Student: A tryptophan sits in a loop between helices of our target, the bacterial poly(3-hydroxyalkanoate) polymerase subunit PhaE. How does the starting nanobody meet it?

The target sequence is: MGFWDNVNDELKKAVEEGWSAVKENAKIGKLRLRTHTLHKKAEKHFAEIGGIVYESSRVPWENPLSRTEVQKLIEEIRKIEAETDALEKEIAALKQKEKPGTGK

The nanobody sequence is: QVQLVESGGGLVQAGGSLRLSCAASGRTSGIVAYAWFRQAPGKEREFVAAVYENGITDYADSVKGRFTISRDNAKNTVFLQMNSLKPEDTAVYYCAAREVYYRGYYYSGKEYWGQGTQVTVSS

Computed backbone of the complex, before any changes:
């Protein structure tokens, strides 16, 4: 009676922990996919800045940092950096929750 | 396809002020920057000031604090306010504009120049 009741309780805990681990891993995977998408978007913006700067280099008096299009691209990249930083913090927080209760 | 016409030059005593205007006409939608240049007799044309479509400005060191470039987007006009004029500022002043367009892989640009306006600063 007591032995089989304890085995059943351990099986219930294992099933619940398994479902929780699956859900946390799936959430981390989704966040990492979003981070990857944002990195690809940033790469495209950096390449566009490079194209603008390359053409601007023909004109000695022009400062490409003063061009409106470059300012817009830099601002978009700053937004991406902020979002990816937040995503990395969220991933780190979820990984902390996967470590049960030891301070060692 | 862009025409630039300067005006407002003239003779002024040292310490005085002048305001130059540059009226742009034609297809101005691709213009990303306007600039002023000047050329004194026997010297190379030199950069004076630039204004970008977002309002950012840049100045040659020799004119900082004395000259102000600005633009009126509604009228496609660029101004150069010149204060505390010195005899060294005597030159023909040219307005310039830079057009940029995207060709699908890279950017291409073209520069337009006005005919110039004479500024003479007497000592």

Tutor: That tryptophan, W61, lies against the binder's A33, A35, F37, F47, A50 and R98. The binder's CDR2 follows the target's surface around S66, while CDR3 reaches a helix bearing E48 and E55. Numbering runs sequentially along each chain, not by an antibody scheme. All the structures and binding effects we discuss are computed predictions, and none is measured.

Student: What happens with A33I and Y107R?

Tutor: This mutant ranks better and becomes the working design. In CDR1, I33 keeps alanine's contact with target W61 and also reaches E62. In CDR3, Y107 hydrogen-bonds to target E48 and lies against G51, I52 and E55, whereas R107 forms salt bridges with E48 and E69 while still touching I52. Fuller packing and complementary charge may both contribute.

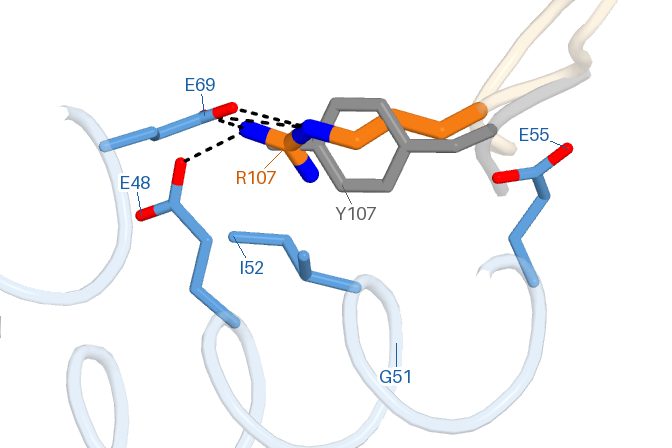
Y107R is shown near target E48, I52 and E69, with the old side chain gray, the new one orange and target residues blue. Each close-up shows one of several predicted models, with close polar atoms joined by dashes; the text follows the consensus of the predictions, so the two can differ.

Student: And I33N with E111G?

Tutor: The calculation strongly disfavors them. The binder's I33 covers target W61 and E62, and its E111 pairs with target R58. The mutant cannot be placed reliably, so I can only infer a cost from putting a polar amide beside the tryptophan, removing the salt bridge, or both.

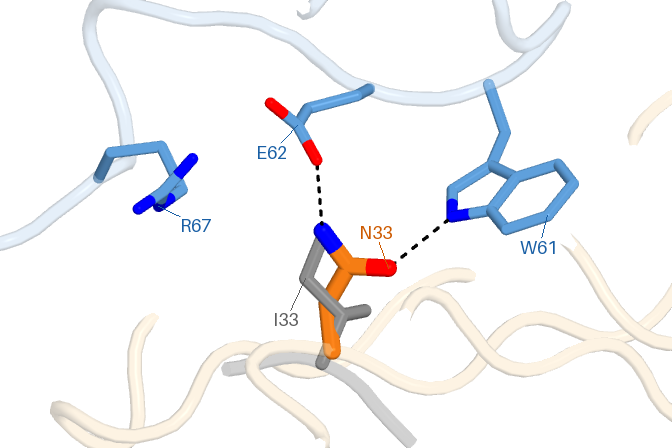
I33N is shown with target W61, E62 and R67.

Student: How about E53D and Y102R?

Tutor: They are superior by the score, and both carry forward. Where E53 simply rests against target T68, the shorter D53 hydrogen-bonds to it. In CDR3, Y102 only grazes target E48 and E69, but R102 forms salt bridges with both, which plausibly suits this acidic patch. The binder's Y105 also settles against target A47 and E48.

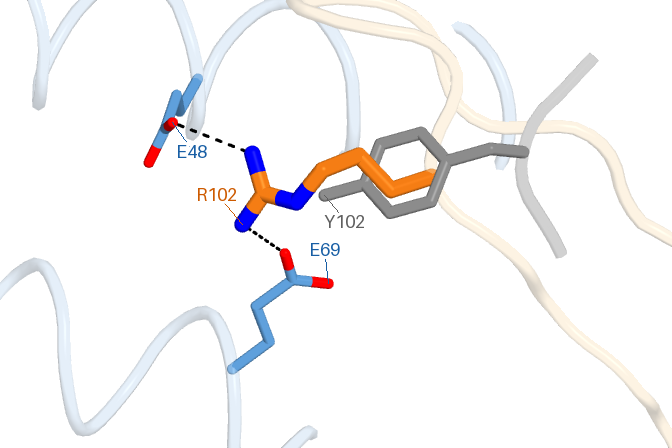
Y102R is shown with target E48 and E69.

Student: What do V32I and R102T do?

Tutor: That mutant ranks worse, so the working design stays. Binder position 32 touches target R67 as either valine or isoleucine. T102, however, has no lasting contact where arginine reaches target E48 and E69. Losing that attraction seems the likelier cause, though the substitutions are not separated.

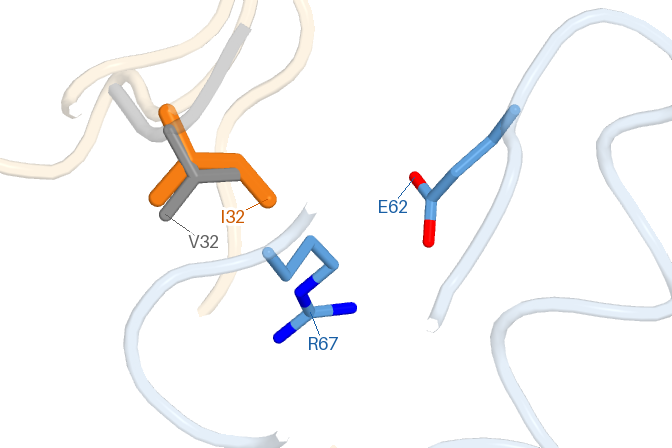
V32I appears beside target E62 and R67.

Student: What about Y105W with G109S, both in CDR3?

Tutor: By the model, this mutant is far less likely to bind. W105 loses tyrosine's packing against target A47 and E48. G109 hydrogen-bonds through its backbone to target E55, which S109 hardly meets. The binder's R102 also loses its bridge to target E69, so the added bulk may unsettle the loop.

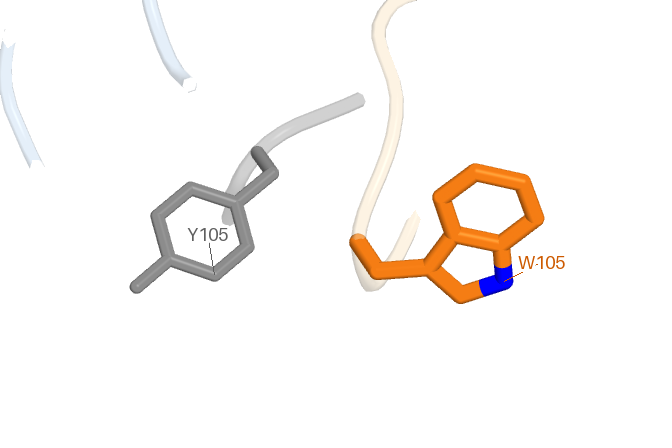
Y105W is shown with the old binder laid onto the new pose.

Student: And N54S with Y106G?

Tutor: The calculation favors this pair, and both join the working design. S54 keeps asparagine's hydrogen bond to the backbone of target S66, and trades side-chain bonds to T68 and Q71 for one from its own backbone to T68. Binder position 106 has no stable contact before or after. Elsewhere, the binder's R107 gains a bridge to target E48, while its Y105 loses its packing. These mixed changes do not clearly explain the gain.

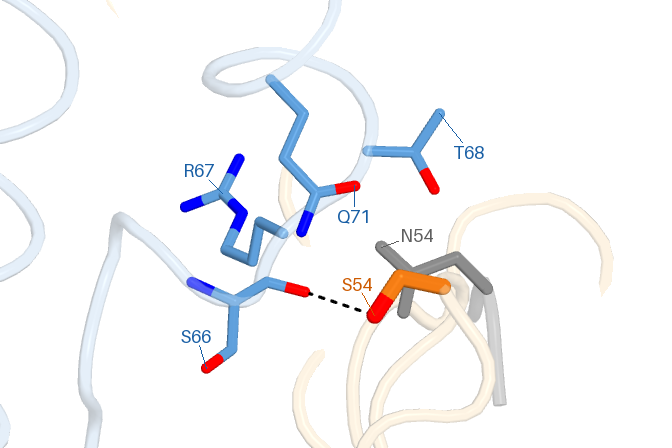
N54S is shown among target S66, R67, T68 and Q71.

Student: How do Y52H and I56D fare?

Tutor: They are far inferior by the score. In CDR2, H52 keeps tyrosine's hydrogen bond to the backbone of target N63 but no longer reaches R67. D56 touches target S66 as isoleucine does and adds a hydrogen bond, while the binder's S54 loses its bond to target T68. Either the smaller ring or the new charge could be responsible.

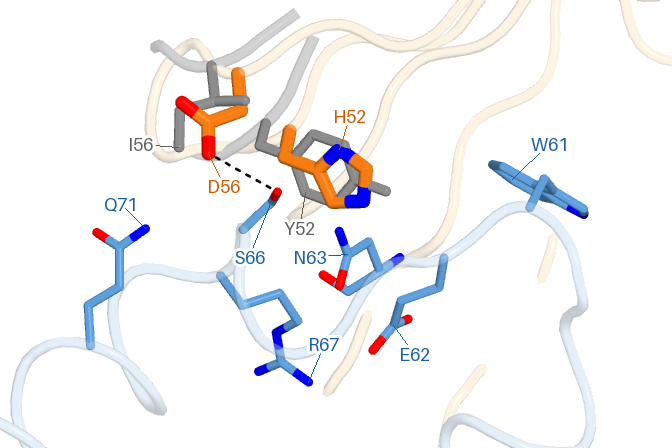
Y52H and I56D appear with target N63, S66, R67 and Q71.

Student: Suppose the substitutions are Y52L and R107K?

Tutor: The mutant ranks far worse, and its placement is uncertain. Leucine lacks the ring and hydroxyl that Y52 offers to target N63, S66 and R67. Lysine keeps R107's charge but lacks its broad guanidinium group, which may matter for spanning target E48 and E69.

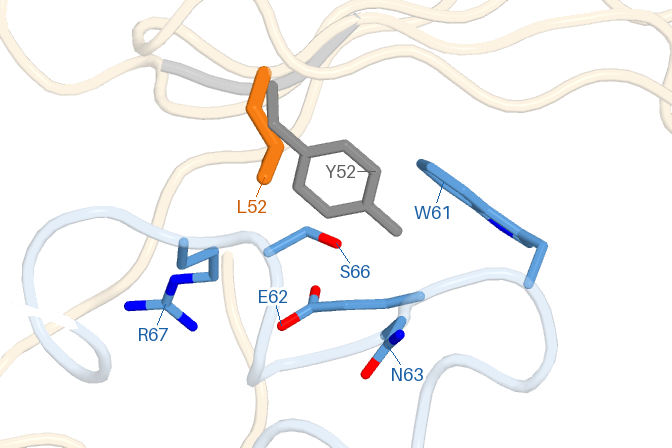
Y52L, laid onto the earlier design's pose, is shown near target N63, S66 and R67.

Student: What about I33A together with Y52H?

Tutor: Binding is much less likely, by the model. A33 retains target W61 but loses E62, and H52 loses both the bond to target N63 and the contact with R67. Both histidine mutants give up that R67 packing, which suggests tyrosine's reach matters, although neither isolates it.

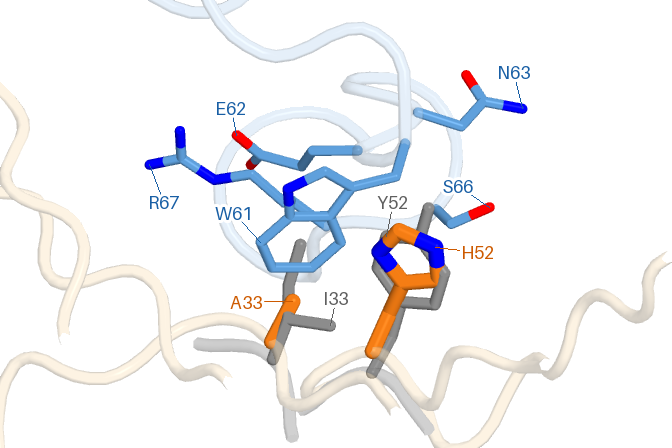
Y52H and I33A are shown with target W61, E62, N63 and R67.

Student: And A35Q with R98L?

Tutor: These are heavily disfavored by the calculation, which finds no dependable pose. The binder's small A35 sits against target W61, where glutamine may not fit. Its R98 forms salt bridges with target E55 and E62 while lying along V59 and W61. Leucine could offer packing, but no charge.

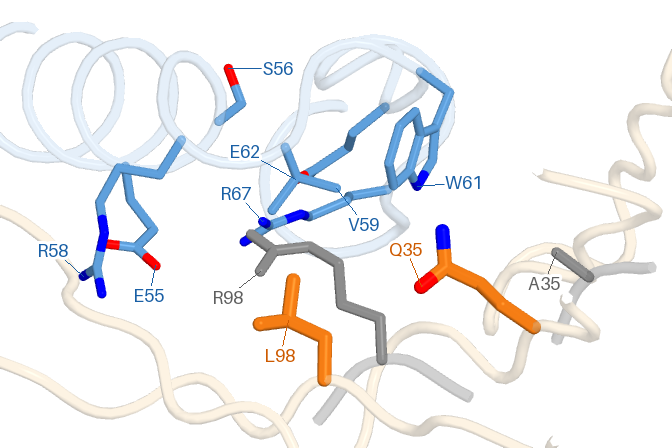
R98L and A35Q appear with target E55, V59, W61 and E62.

Student: What comes of R98M and G109Y?

Tutor: By the score, they are greatly inferior. M98 still touches target V59 and W61 but loses arginine's salt bridges. Y109 gains packing and hydrogen bonds to target E62 and R67, yet gives up glycine's backbone bonds to E55 and R58. The binder's E111 also parts from target R58. The new contacts apparently cannot replace this polar network.

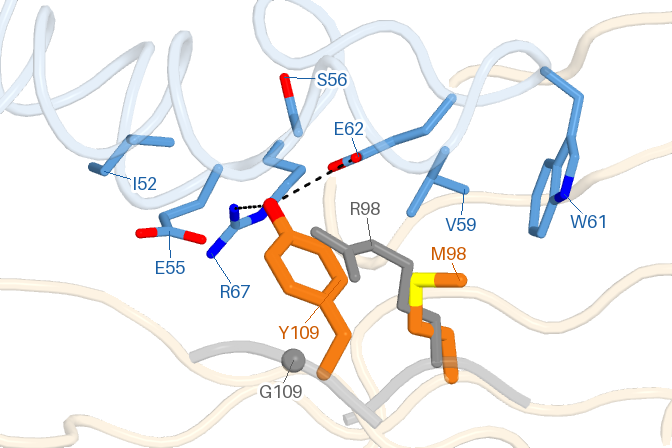
R98M and G109Y are shown with target E55, V59, W61, E62 and R67.

Student: How about I56Q and E111V?

Tutor: The ranking is about the same, and the working design is kept. Q56 preserves the contact with target S66 and adds a hydrogen bond. V111 gives up the salt bridge to target R58, but removes a negative charge near E55 and packs against V59 and W61. Gains and losses may cancel.

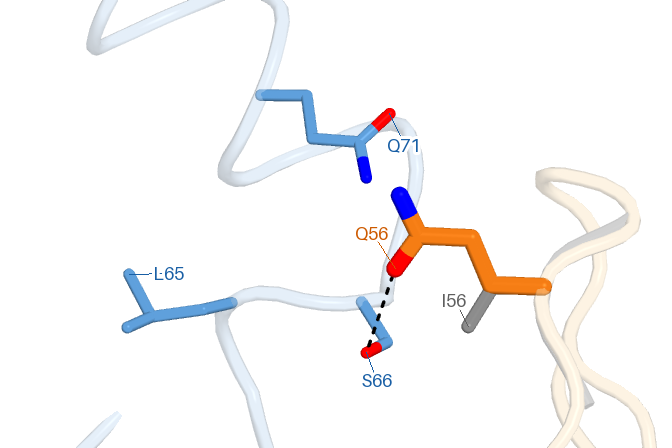
I56Q is shown beside target L65, S66 and Q71.

Student: And V100I with R102L?

Tutor: This pair is disfavored by the calculation. Binder position 100 meets target R67 either way, while L102 loses arginine's bridge to target E48 and makes no steady contact instead. That echoes the threonine mutant and suggests a long, positive side chain is useful here.

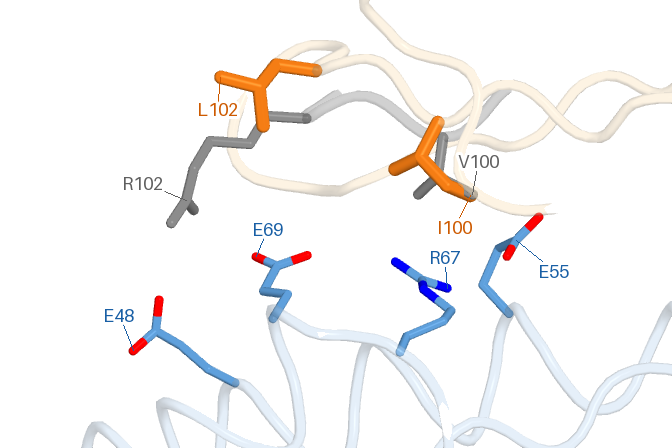
V100I and R102L appear with target E48, E55, R67 and E69.

Student: What do D53F and S54R give?

Tutor: A mutant that ranks much worse, with no trustworthy pose. The binder's D53 hydrogen-bonds to the side chain and backbone of target T68, and its S54 bonds to target S66 and T68. Phenylalanine cannot reproduce aspartate's bonds, and large side chains may crowd this close fit.

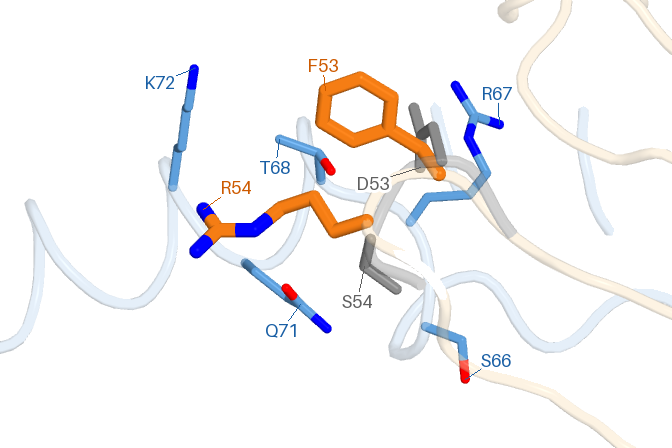
S54R and D53F, laid onto the earlier design's pose, are shown near target S66, T68 and Q71.

Student: What about S54G and R98S?

Tutor: The model finds this mutant far less likely to bind and cannot settle on an arrangement. G54 lacks serine's hydroxyl beside target S66. S98 has neither the charge to pair with target E55 and E62 nor arginine's length for covering V59 and W61. Either loss could matter.

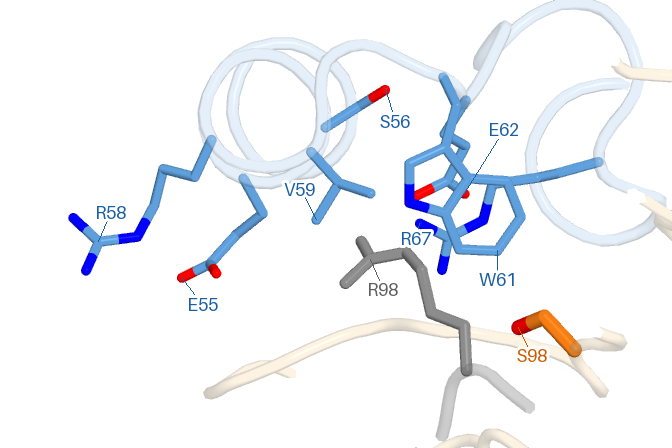
R98S is shown among target E55, V59, W61 and E62.

Student: And Y52R with D53E?

Tutor: They are far inferior by the score, and the new contacts cannot be read with confidence. R52 replaces the aromatic ring lying against target N63, S66 and R67, and may be repelled by that arginine. E53 keeps aspartate's charge, but its extra length may spoil the hydrogen bonds to target T68.

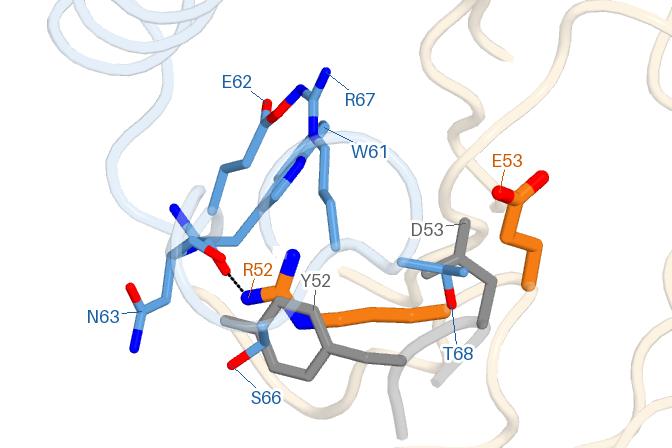
Y52R and D53E appear with target N63, S66, R67 and T68.

Student: Which design ranks best overall?

Tutor: The working design carrying A33I, E53D, N54S, Y102R, Y106G and Y107R. It ranks far better than the start, and its interface is predicted with confidence.

Its sequence is: QVQLVESGGGLVQAGGSLRLSCAASGRTSGIVIYAWFRQAPGKEREFVAAVYDSGITDYADSVKGRFTISRDNAKNTVFLQMNSLKPEDTAVYYCAAREVYRRGYGRSGKEYWGQGTQVTVSS

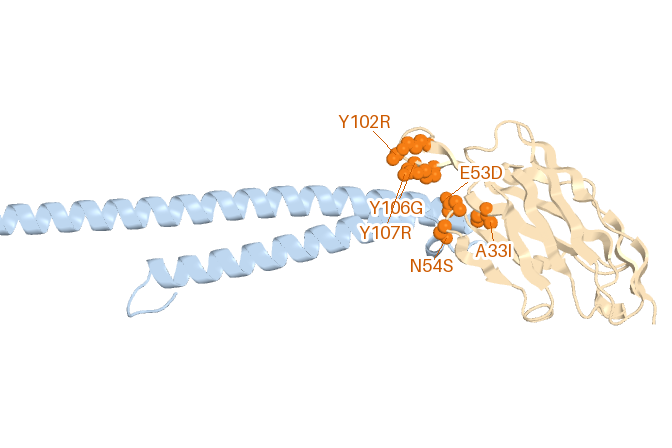
The whole final complex is shown with the target pale blue, the binder pale orange and side chains that differ from the start as orange spheres.

Student: So what does this target want from a binder?

Tutor: Because the substitutions come in pairs, preferences at single positions are inferences. The predictions favor a nonpolar cradle for target W61, made from the binder's I33, small A35, and aromatic F37 and F47. They favor arginine at binder position 98 for target E55 and E62, and at 102 and 107 for the acidic patch around target E48 and E69. Along target N63 to T68, they favor tyrosine at binder position 52 and short hydrogen-bonding residues at 53 and 54. Glycine at binder position 109 appears to let the backbone reach target E55 and R58, while binder positions 56 and 111 show some tolerance.

The calculation disfavors designs that remove the charge at binder positions 98 or 102, replace Y52, put polar amides into the tryptophan's cradle, or add bulk at 53, 54 or 109.